Q: The target is a bacterial DUF3501 domain-containing protein, possibly just one domain of it: MKPVDRSELLDYVTYGEQRDEIRTAALRAKSVRRILVGEHFTFLFENRETVRYQIQEMMRAEQIVKEGDIQHELDTYNELIHPRGTLGCTLLIGIDDEAERDEKLRAWIGLNESIYAKMPDGSLVRPTWDPRQVGEGRLSSVQYLTFRLGDEAPTAIGIEMPGAESETELSKSQRDALRRDLTED

The starting binder is a nanobody: QVQLVESGGGLVQAGGSLRLSCAASGFDFRLSVMAWYRQAPGKEREWVAAIVILVGETRYADSVKGRFTISRDNAKNTVYLQMNSLKPEDTAVYYCNVEPGGFRTPSKNYWGQGTQVTVSA

Predicted structure:
Amino acid sequence: MKPVDRSELLDYVTYGEQRDEIRTAALRAKSVRRILVGEHFTFLFENRETVRYQIQEMMRAEQIVKEGDIQHELDTYNELIHPRGTLGCTLLIGIDDEAERDEKLRAWIGLNESIYAKMPDGSLVRPTWDPRQVGEGRLSSVQYLTFRLGDEAPTAIGIEMPGAESETELSKSQRDALRRDLTED
Amino acid sequence: QVQLVESGGGLVQAGGSLRLSCAASGFDFRLSVMAWYRQAPGKEREWVAAIVILVGETRYADSVKGRFTISRDNAKNTVYLQMNSLKPEDTAVYYCNVEPGGFRTPSKNYWGQGTQVTVSA
Repeated sequence: MKPVDRSELLDYVTYGEQRDEIRTAALRAKSVRRILVGEHFTFLFENRETVRYQIQEMMRAEQIVKEGDIQHELDTYNELIHPRGTLGCTLLIGIDDEAERDEKLRAWIGLNESIYAKMPDGSLVRPTWDPRQVGEGRLSSVQYLTFRLGDEAPTAIGIEMPGAESETELSKSQRDALRRDLTED
Repeated sequence: QVQLVESGGGLVQAGGSLRLSCAASGFDFRLSVMAWYRQAPGKEREWVAAIVILVGETRYADSVKGRFTISRDNAKNTVYLQMNSLKPEDTAVYYCNVEPGGFRTPSKNYWGQGTQVTVSA
């Protein structure tokens, strides 16, 4: 996928006039790009539409009009957009209780090495990540992953780490959405 | 060095509104999870809301859903908590919290000093 361009963004007044329609489409796009695995793990994929929506919502909510500030939002959110055959993924580890979160994030320090995408041919694809984002002794509750998948969407996403082992099969709509994102120029 | 500075607390009547701010520095704001917690006198600190800064995903405690909104301004490295329809049971010290993401700051919880919110009947 190509990054969102500045020319694709509406000013917040024009966006406000079209917001209900844009928001409905964007929320539907987000819903098929959210994959729940086990009790605590949410895998969030983004595309150009969901990124554009998020930027425009921020511009509206904070009344951002200066071109430098708009460019800052573009630069930030375009980090979620990857070339053909590759998807960026945000992993959220949702544990509300502070003590439980601290305990599990320490126990799960090696989580990223246990994540896989199961491909249609049964093979497993492992994500990559910047190793500097994993601290000493404790995992962050947000992890930024990159999956190099080629032109096929995975059939499942899972975790094989003992104590957190779980796998979720993707729906047809989830697979179709990710395949579209993977093959977009 | 991680710094979190809360502001916007005060005294308000039940049914009123307040907006809390948390100015953040010393870590990669964009890659972080930020949250609000609160602690009423004699009670344990409880989670209120969280936001994943980069993607804007939010979560809320059941007791505040529909009344509180967490948001952020990436250009100002600031997180907000808009509190509407305030109740006396919302009276607490509110703390800003961060779990820094990325690679420049240790992955652990950092806390602000807190700001007092008092809701009178």

How does it sit?

A: All structures and binding outcomes here are predictions, with no affinity measurements behind them. Numbering runs sequentially along each chain, without an antibody scheme. The binder's CDR2 covers a hydrophobic patch that includes target Leu80, Leu92 and Val142. CDR1 reaches target Glu79 and Tyr144, while CDR3 meets target Arg101, Arg132 and Arg138. The framework also contributes, with binder Arg45 pairing with target Glu98.

Q: Is G101K, in CDR3, bad news for binding?

A: Yes, the prediction is worse, so the start remains the current lead. Binder Gly101 only grazes target Ser140, and with lysine the binder cannot be placed reliably. A long, charged side chain may not suit this spot.

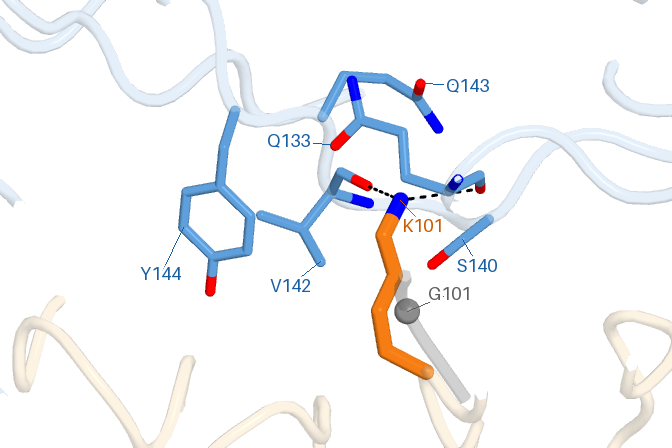
G101K near target Gln133, Ser140 and Tyr144, with the old side chain gray, the new one orange and target residues blue. Each close-up shows one of several predicted models, with close polar atoms joined by dashes; the text counts only contacts that most of the models share.

Q: Is binding diminished in the L31D mutant?

A: Yes, predicted binding is diminished. In CDR1, Leu31 rests against target Tyr144 and hydrogen-bonds to it through the backbone. The mutant's placement is uncertain, but a short, acidic aspartate plausibly covers that aromatic ring poorly.

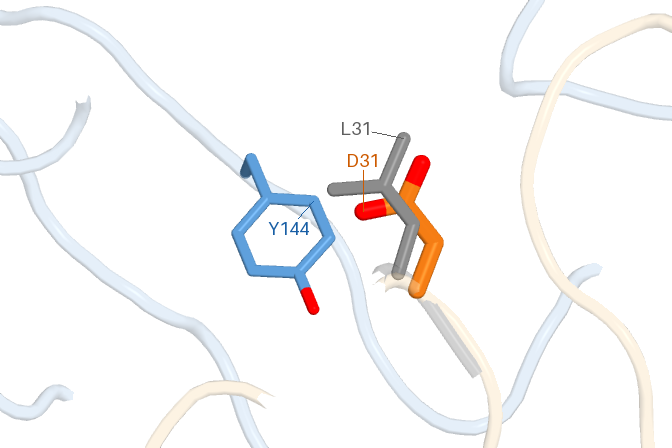
L31D beside target Tyr144.

Q: Would G102R leave binding unaffected?

A: No, it is expected to drop. This CDR3 glycine brushes target Arg132, Gln133 and Val134. No dependable arrangement emerges with arginine, which might crowd the loop or repel target Arg132.

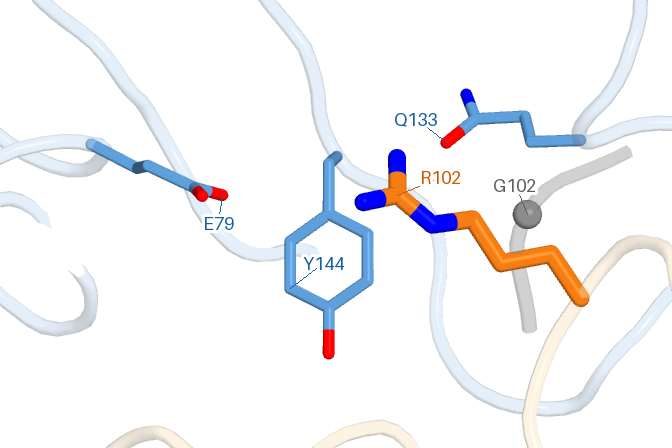
G102R with target Glu79, Gln133 and Tyr144.

Q: Are V55F and R59K together bad news?

A: Neither good nor bad in the prediction, and the current lead stays. In CDR2, Val55 touches target Leu80 and Thr90, whereas phenylalanine keeps only Thr90. Lys59 preserves arginine's salt bridge to target Asp96, as its charge would suggest. Elsewhere, gains and losses may cancel: binder Tyr37 gains a hydrogen bond to target Glu98, for example, while binder Arg45 loses its bridge to it.

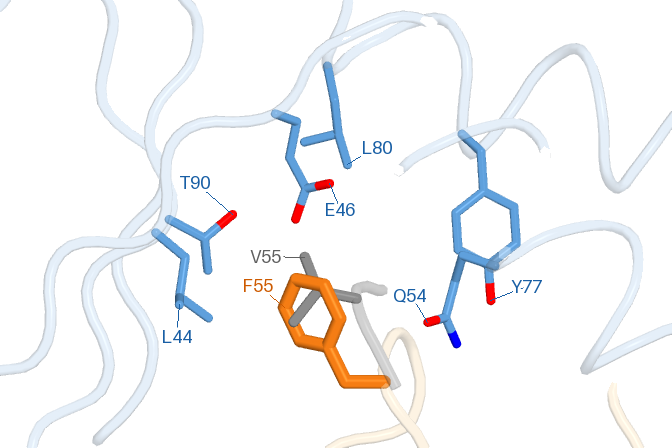
V55F among target Leu44, Leu80 and Thr90.

Q: Does combining R30Q with N109W diminish binding?

A: Yes, computed binding falls. Arg30 in CDR1 lies against target Thr76 and pairs with Glu79, while Asn109 in CDR3 skims target Arg101 and Arg138. The mutant has no trustworthy placement. Either the lost charge or the bulky tryptophan could be responsible.

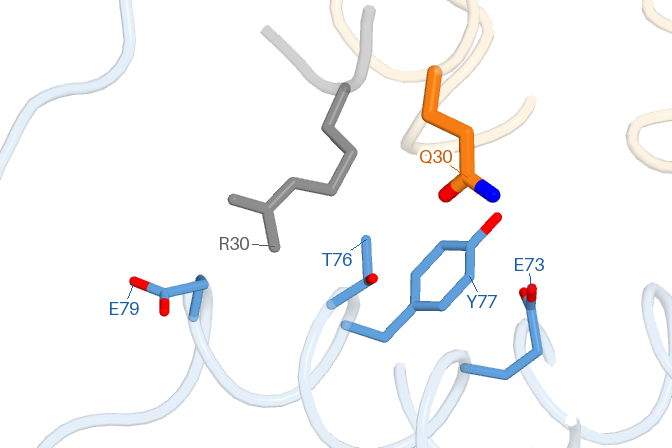
R30Q near target Glu73, Thr76 and Glu79.

Q: Is it true that S107L would leave binding unaffected?

A: Yes, it is predicted to be essentially unchanged, and the mutation is not kept. Ser107 in CDR3 touches target Ser140 and hydrogen-bonds to its backbone. Leucine has no hydroxyl and leans on target Gly135 instead, apparently an even trade.

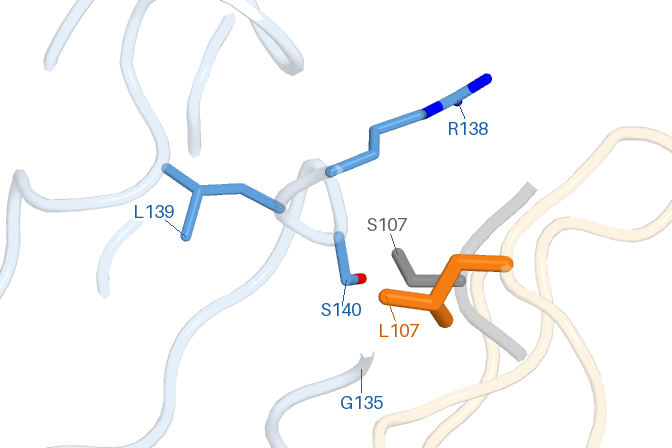
S107L near target Gly135 and Ser140.

Q: Is G56F with F103L bad news?

A: Yes, modelled binding is weaker. Gly56 in CDR2 hardly meets target Gln54, and Phe103 in CDR3 lies against target Arg132. The mutant's position is unresolved. Aromatic rings stack well on arginine, so losing one may matter, but the new ring at 56 could equally be the cause.

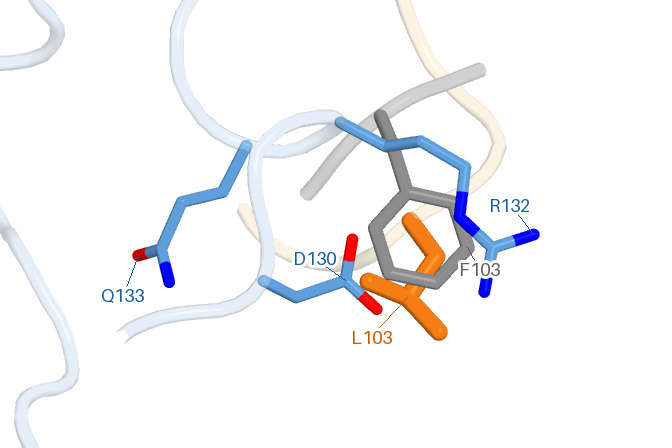
F103L beside target Asp130, Arg132 and Gln133.

Q: Is binding diminished by V52F?

A: No, it is predicted to be enhanced, and this mutant becomes the current lead. Val52 in CDR2 contacts target Leu92 and Val142. Phenylalanine keeps both and also reaches Ser141, probably covering this largely nonpolar strand surface more fully. Binder Arg59 also gains contact with target Gly94, while binder Arg72 leaves target Met58.

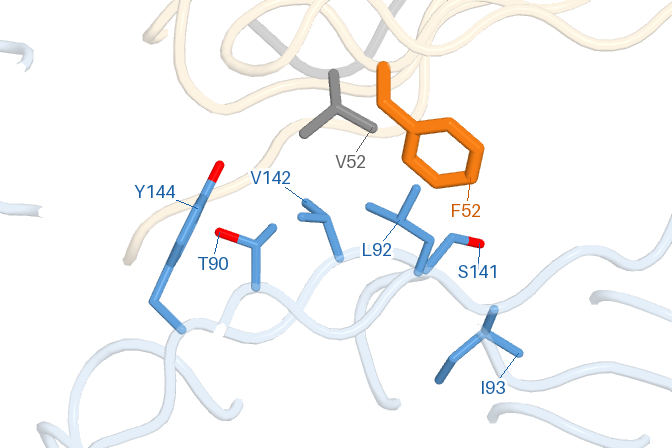
V52F against target Leu92, Ser141 and Val142.

Q: Would V33M plus G102R leave binding unaffected?

A: No, computed binding drops. Val33 in CDR1 sits against target Ser141 and Val142; methionine gives up Val142 and reaches Arg101. Binder Arg102 settles against target Gln133, which glycine only brushed. G102R already fared worse alone, making it a suspect, though the lost valine contact may also count.

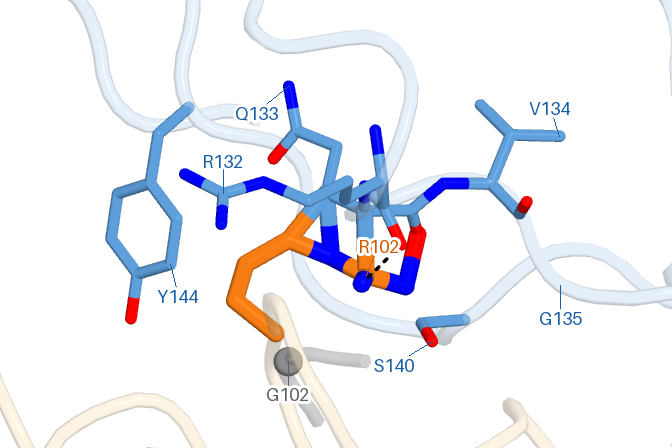
G102R near target Arg132, Gln133 and Val134.

Q: Is V55Y bad news?

A: Yes, according to the prediction. In the current lead, Val55 nestles against target Leu44, Thr90 and Leu92. Tyrosine loses Leu92 and hydrogen-bonds to target Glu46 and Thr90, but the binder shifts: its Phe52 leaves target Ser141, and its Arg45 loses target Glu98. Since phenylalanine was tolerated in an earlier double mutant, the trouble may be the hydroxyl, or a ring here now that Phe52 is present.

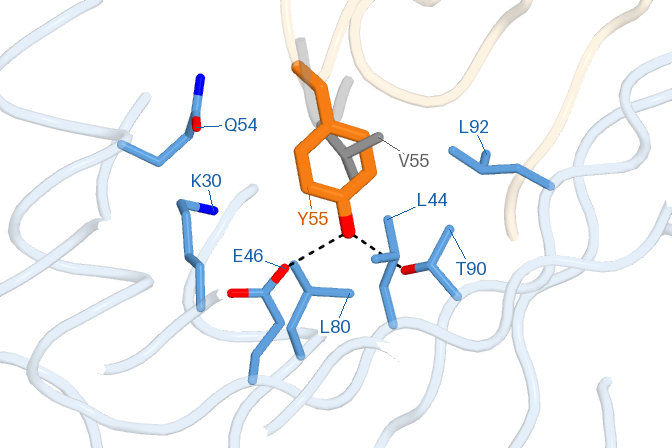
V55Y among target Leu44, Glu46, Thr90 and Leu92.

Q: Is binding diminished with L31R and G56R?

A: No, it is expected to improve, and both mutations join the current lead. Binder Arg31 keeps leucine's contact with target Tyr144, and forms a backbone hydrogen bond to it and a salt bridge to target Glu79. That acidic neighbor could also explain why aspartate fared poorly. Binder Arg56 just grazes target Gln54, where glycine had no lasting contact. Arg31 offers the clearer explanation, but neither mutation is tested alone.

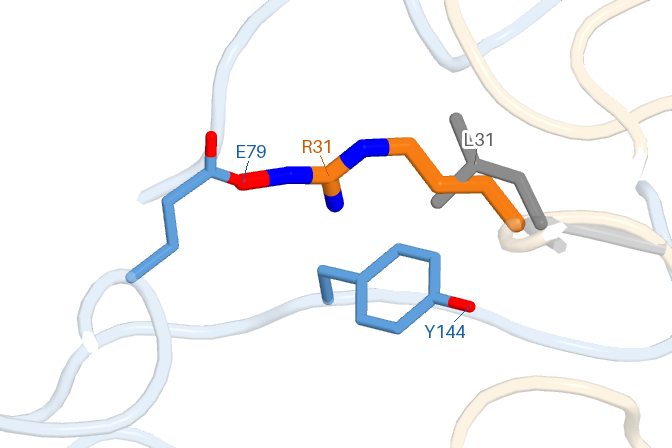
L31R with target Glu79 and Tyr144.

Q: Would F52D leave binding unaffected?

A: No, predicted binding drops sharply. Binder Phe52 covers target Leu92, Ser141 and Val142, and with aspartate no convincing complex emerges. Removing the ring and putting a charge against nonpolar side chains is probably costly on both counts.

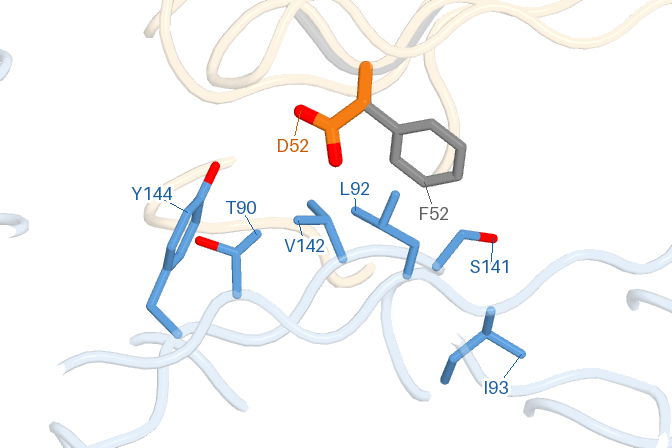
F52D, laid onto the earlier design's pose, near target Leu92, Ser141 and Val142.

Q: Is E99S bad news?

A: Yes, the computed outcome is worse. Glu99 in CDR3 forms salt bridges with target Arg101 and Arg138, and hydrogen-bonds to target Ser141, including its backbone. Serine manages only a hydrogen bond to Arg138. It seems to lack the charge and reach this basic site favors.

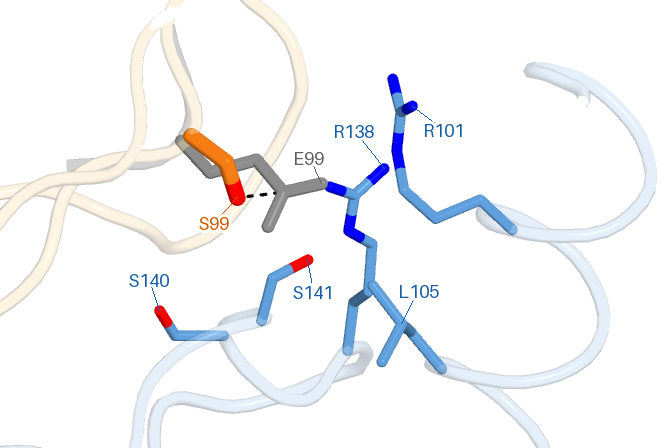
E99S facing target Arg101, Arg138 and Ser141.

Q: Do F52D and F103L together diminish binding?

A: Yes, greatly, in the prediction. The binder gives up the rings that meet the target's Leu92 patch and Arg132, and its placement becomes unreliable. F52D alone already causes a large drop, so this says little about Leu103.

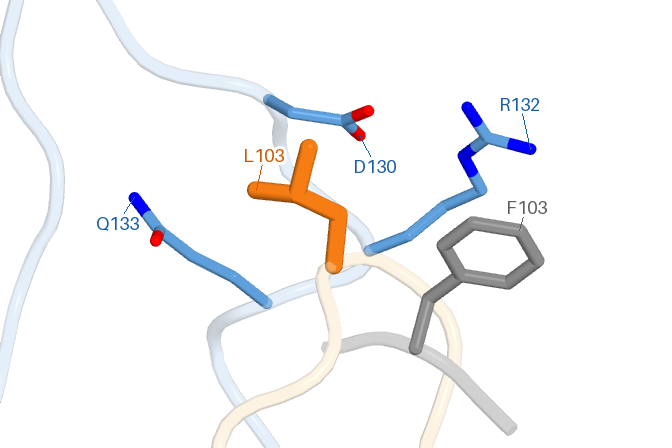
F103L, laid onto the earlier design's pose, near target Asp130, Arg132 and Gln133.

Q: Is it true that K108Q would leave binding unaffected?

A: No, modelled binding rises, and the current lead takes on Gln108. Lysine and glutamine at this CDR3 position both merely skim target Arg138, and binder Val33 and Phe52 lose contact with target Ser141. The contacts don't explain the gain, although removing a positive charge near Arg138 might help.

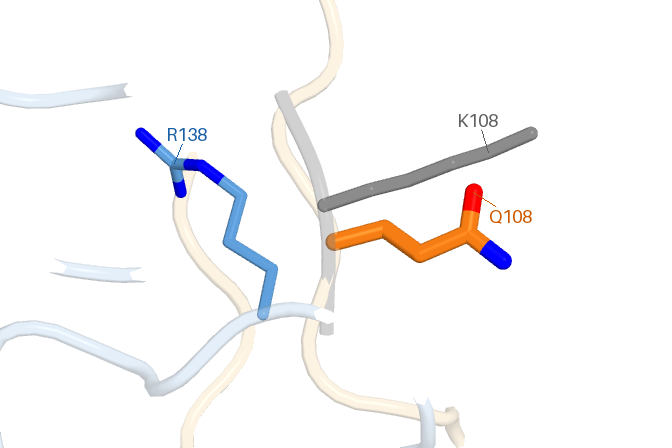
K108Q near target Arg138.

Q: Is N109D bad news?

A: Neither good nor bad in the prediction, so it is not adopted here. Binder Asn109 rests against target Arg138. Aspartate forms salt bridges with target Arg101 and Arg138, but also approaches the like-charged target Asp102, and binder Arg31 loses its backbone hydrogen bond to target Tyr144. These costs may offset the new bridges.

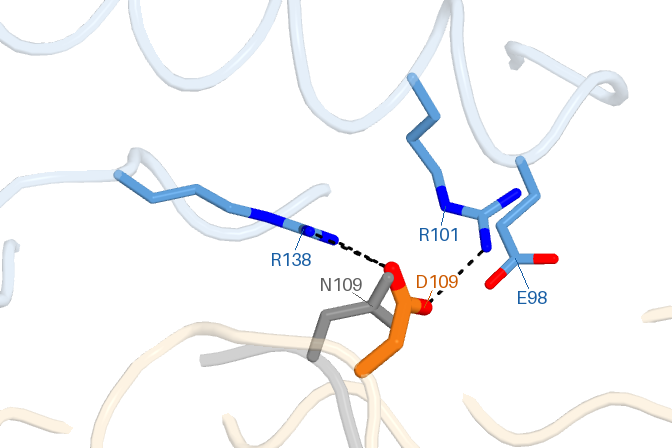
N109D near target Glu98, Arg101 and Arg138.

Q: Is binding diminished in the D28T mutant?

A: Yes, predicted binding is much weaker. Neither aspartate nor threonine at this CDR1 position holds a steady contact with the target, so the contacts leave this unexplained. An effect on the loop's shape is one guess.

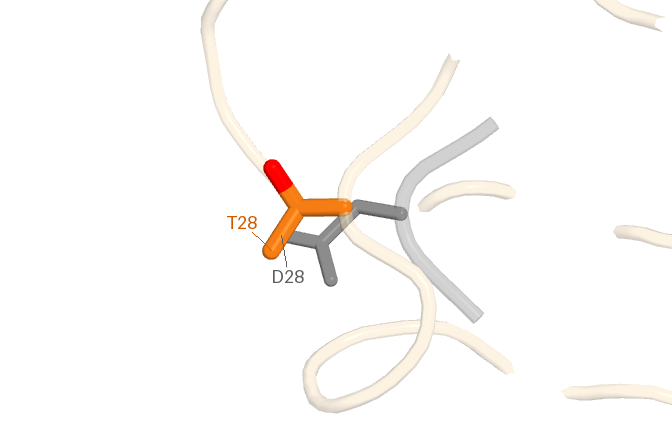
D28T, with no target residue close enough to be drawn.

Q: Would G101P with N109D leave binding unaffected?

A: No, it is expected to rise, and both mutations enter the current lead. Binder Asp109 again bridges to target Arg101 and Arg138, still close to target Asp102. Binder Pro101 lightly touches target Gln133 and Ser140, dropping glycine's faint contacts with Val142 and Tyr144. Because N109D alone changed little, the gain appears to need proline, by itself or with the aspartate. Unlike the long, flexible lysine tried earlier, proline may hold CDR3 in a suitable shape.

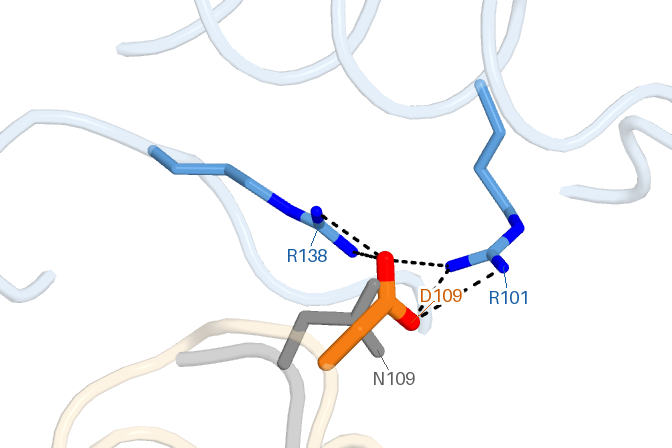
N109D beside target Arg101 and Arg138.

Q: Which design is best overall?

A: That current lead, carrying L31R, V52F, G56R, G101P, K108Q and N109D. It is predicted to bind far better than the start, with a confidently modelled interface in which binder Arg56 now pairs with target Glu57.

Its sequence is: QVQLVESGGGLVQAGGSLRLSCAASGFDFRRSVMAWYRQAPGKEREWVAAIFILVRETRYADSVKGRFTISRDNAKNTVYLQMNSLKPEDTAVYYCNVEPPGFRTPSQDYWGQGTQVTVSA

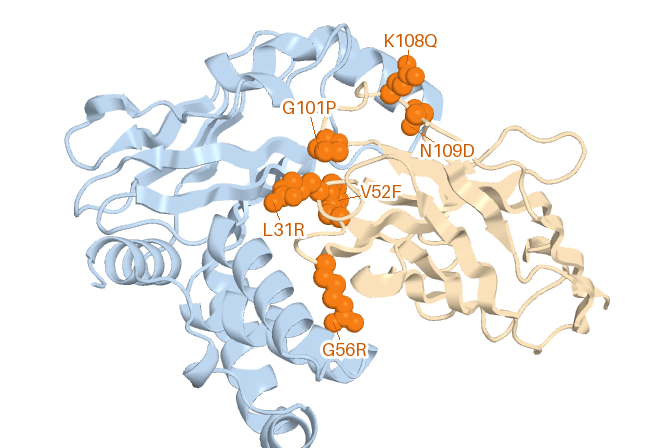
The whole final complex, with the target pale blue, the binder pale orange and side chains that differ from the start as orange spheres.

Q: What does this target want from a binder?

A: The predictions favor a hydrophobic center flanked by matched charges. At the center, they favor phenylalanine at binder position 52, over target Leu92 and Val142, with the valines at 33 and 55 retained. The acidic helical face around target Glu73 and Glu79 suits the arginines at binder 30 and 31, the latter also lying against target Tyr144. The basic site at target Arg101 and Arg138 suits glutamate at binder 99 and accepts aspartate at 109. Nearby in CDR3, proline at 101, alongside that aspartate, and glutamine at 108 are favored. Binder Phe103, against target Arg132, seems worth keeping, though it is never changed alone.

On the binder, the predictions disfavor aspartate at 31 and especially 52, tyrosine at 55, serine at 99, lysine at 101 and arginine at 102. They also strongly favor keeping Asp28 over threonine, even though it makes no steady contact with the target.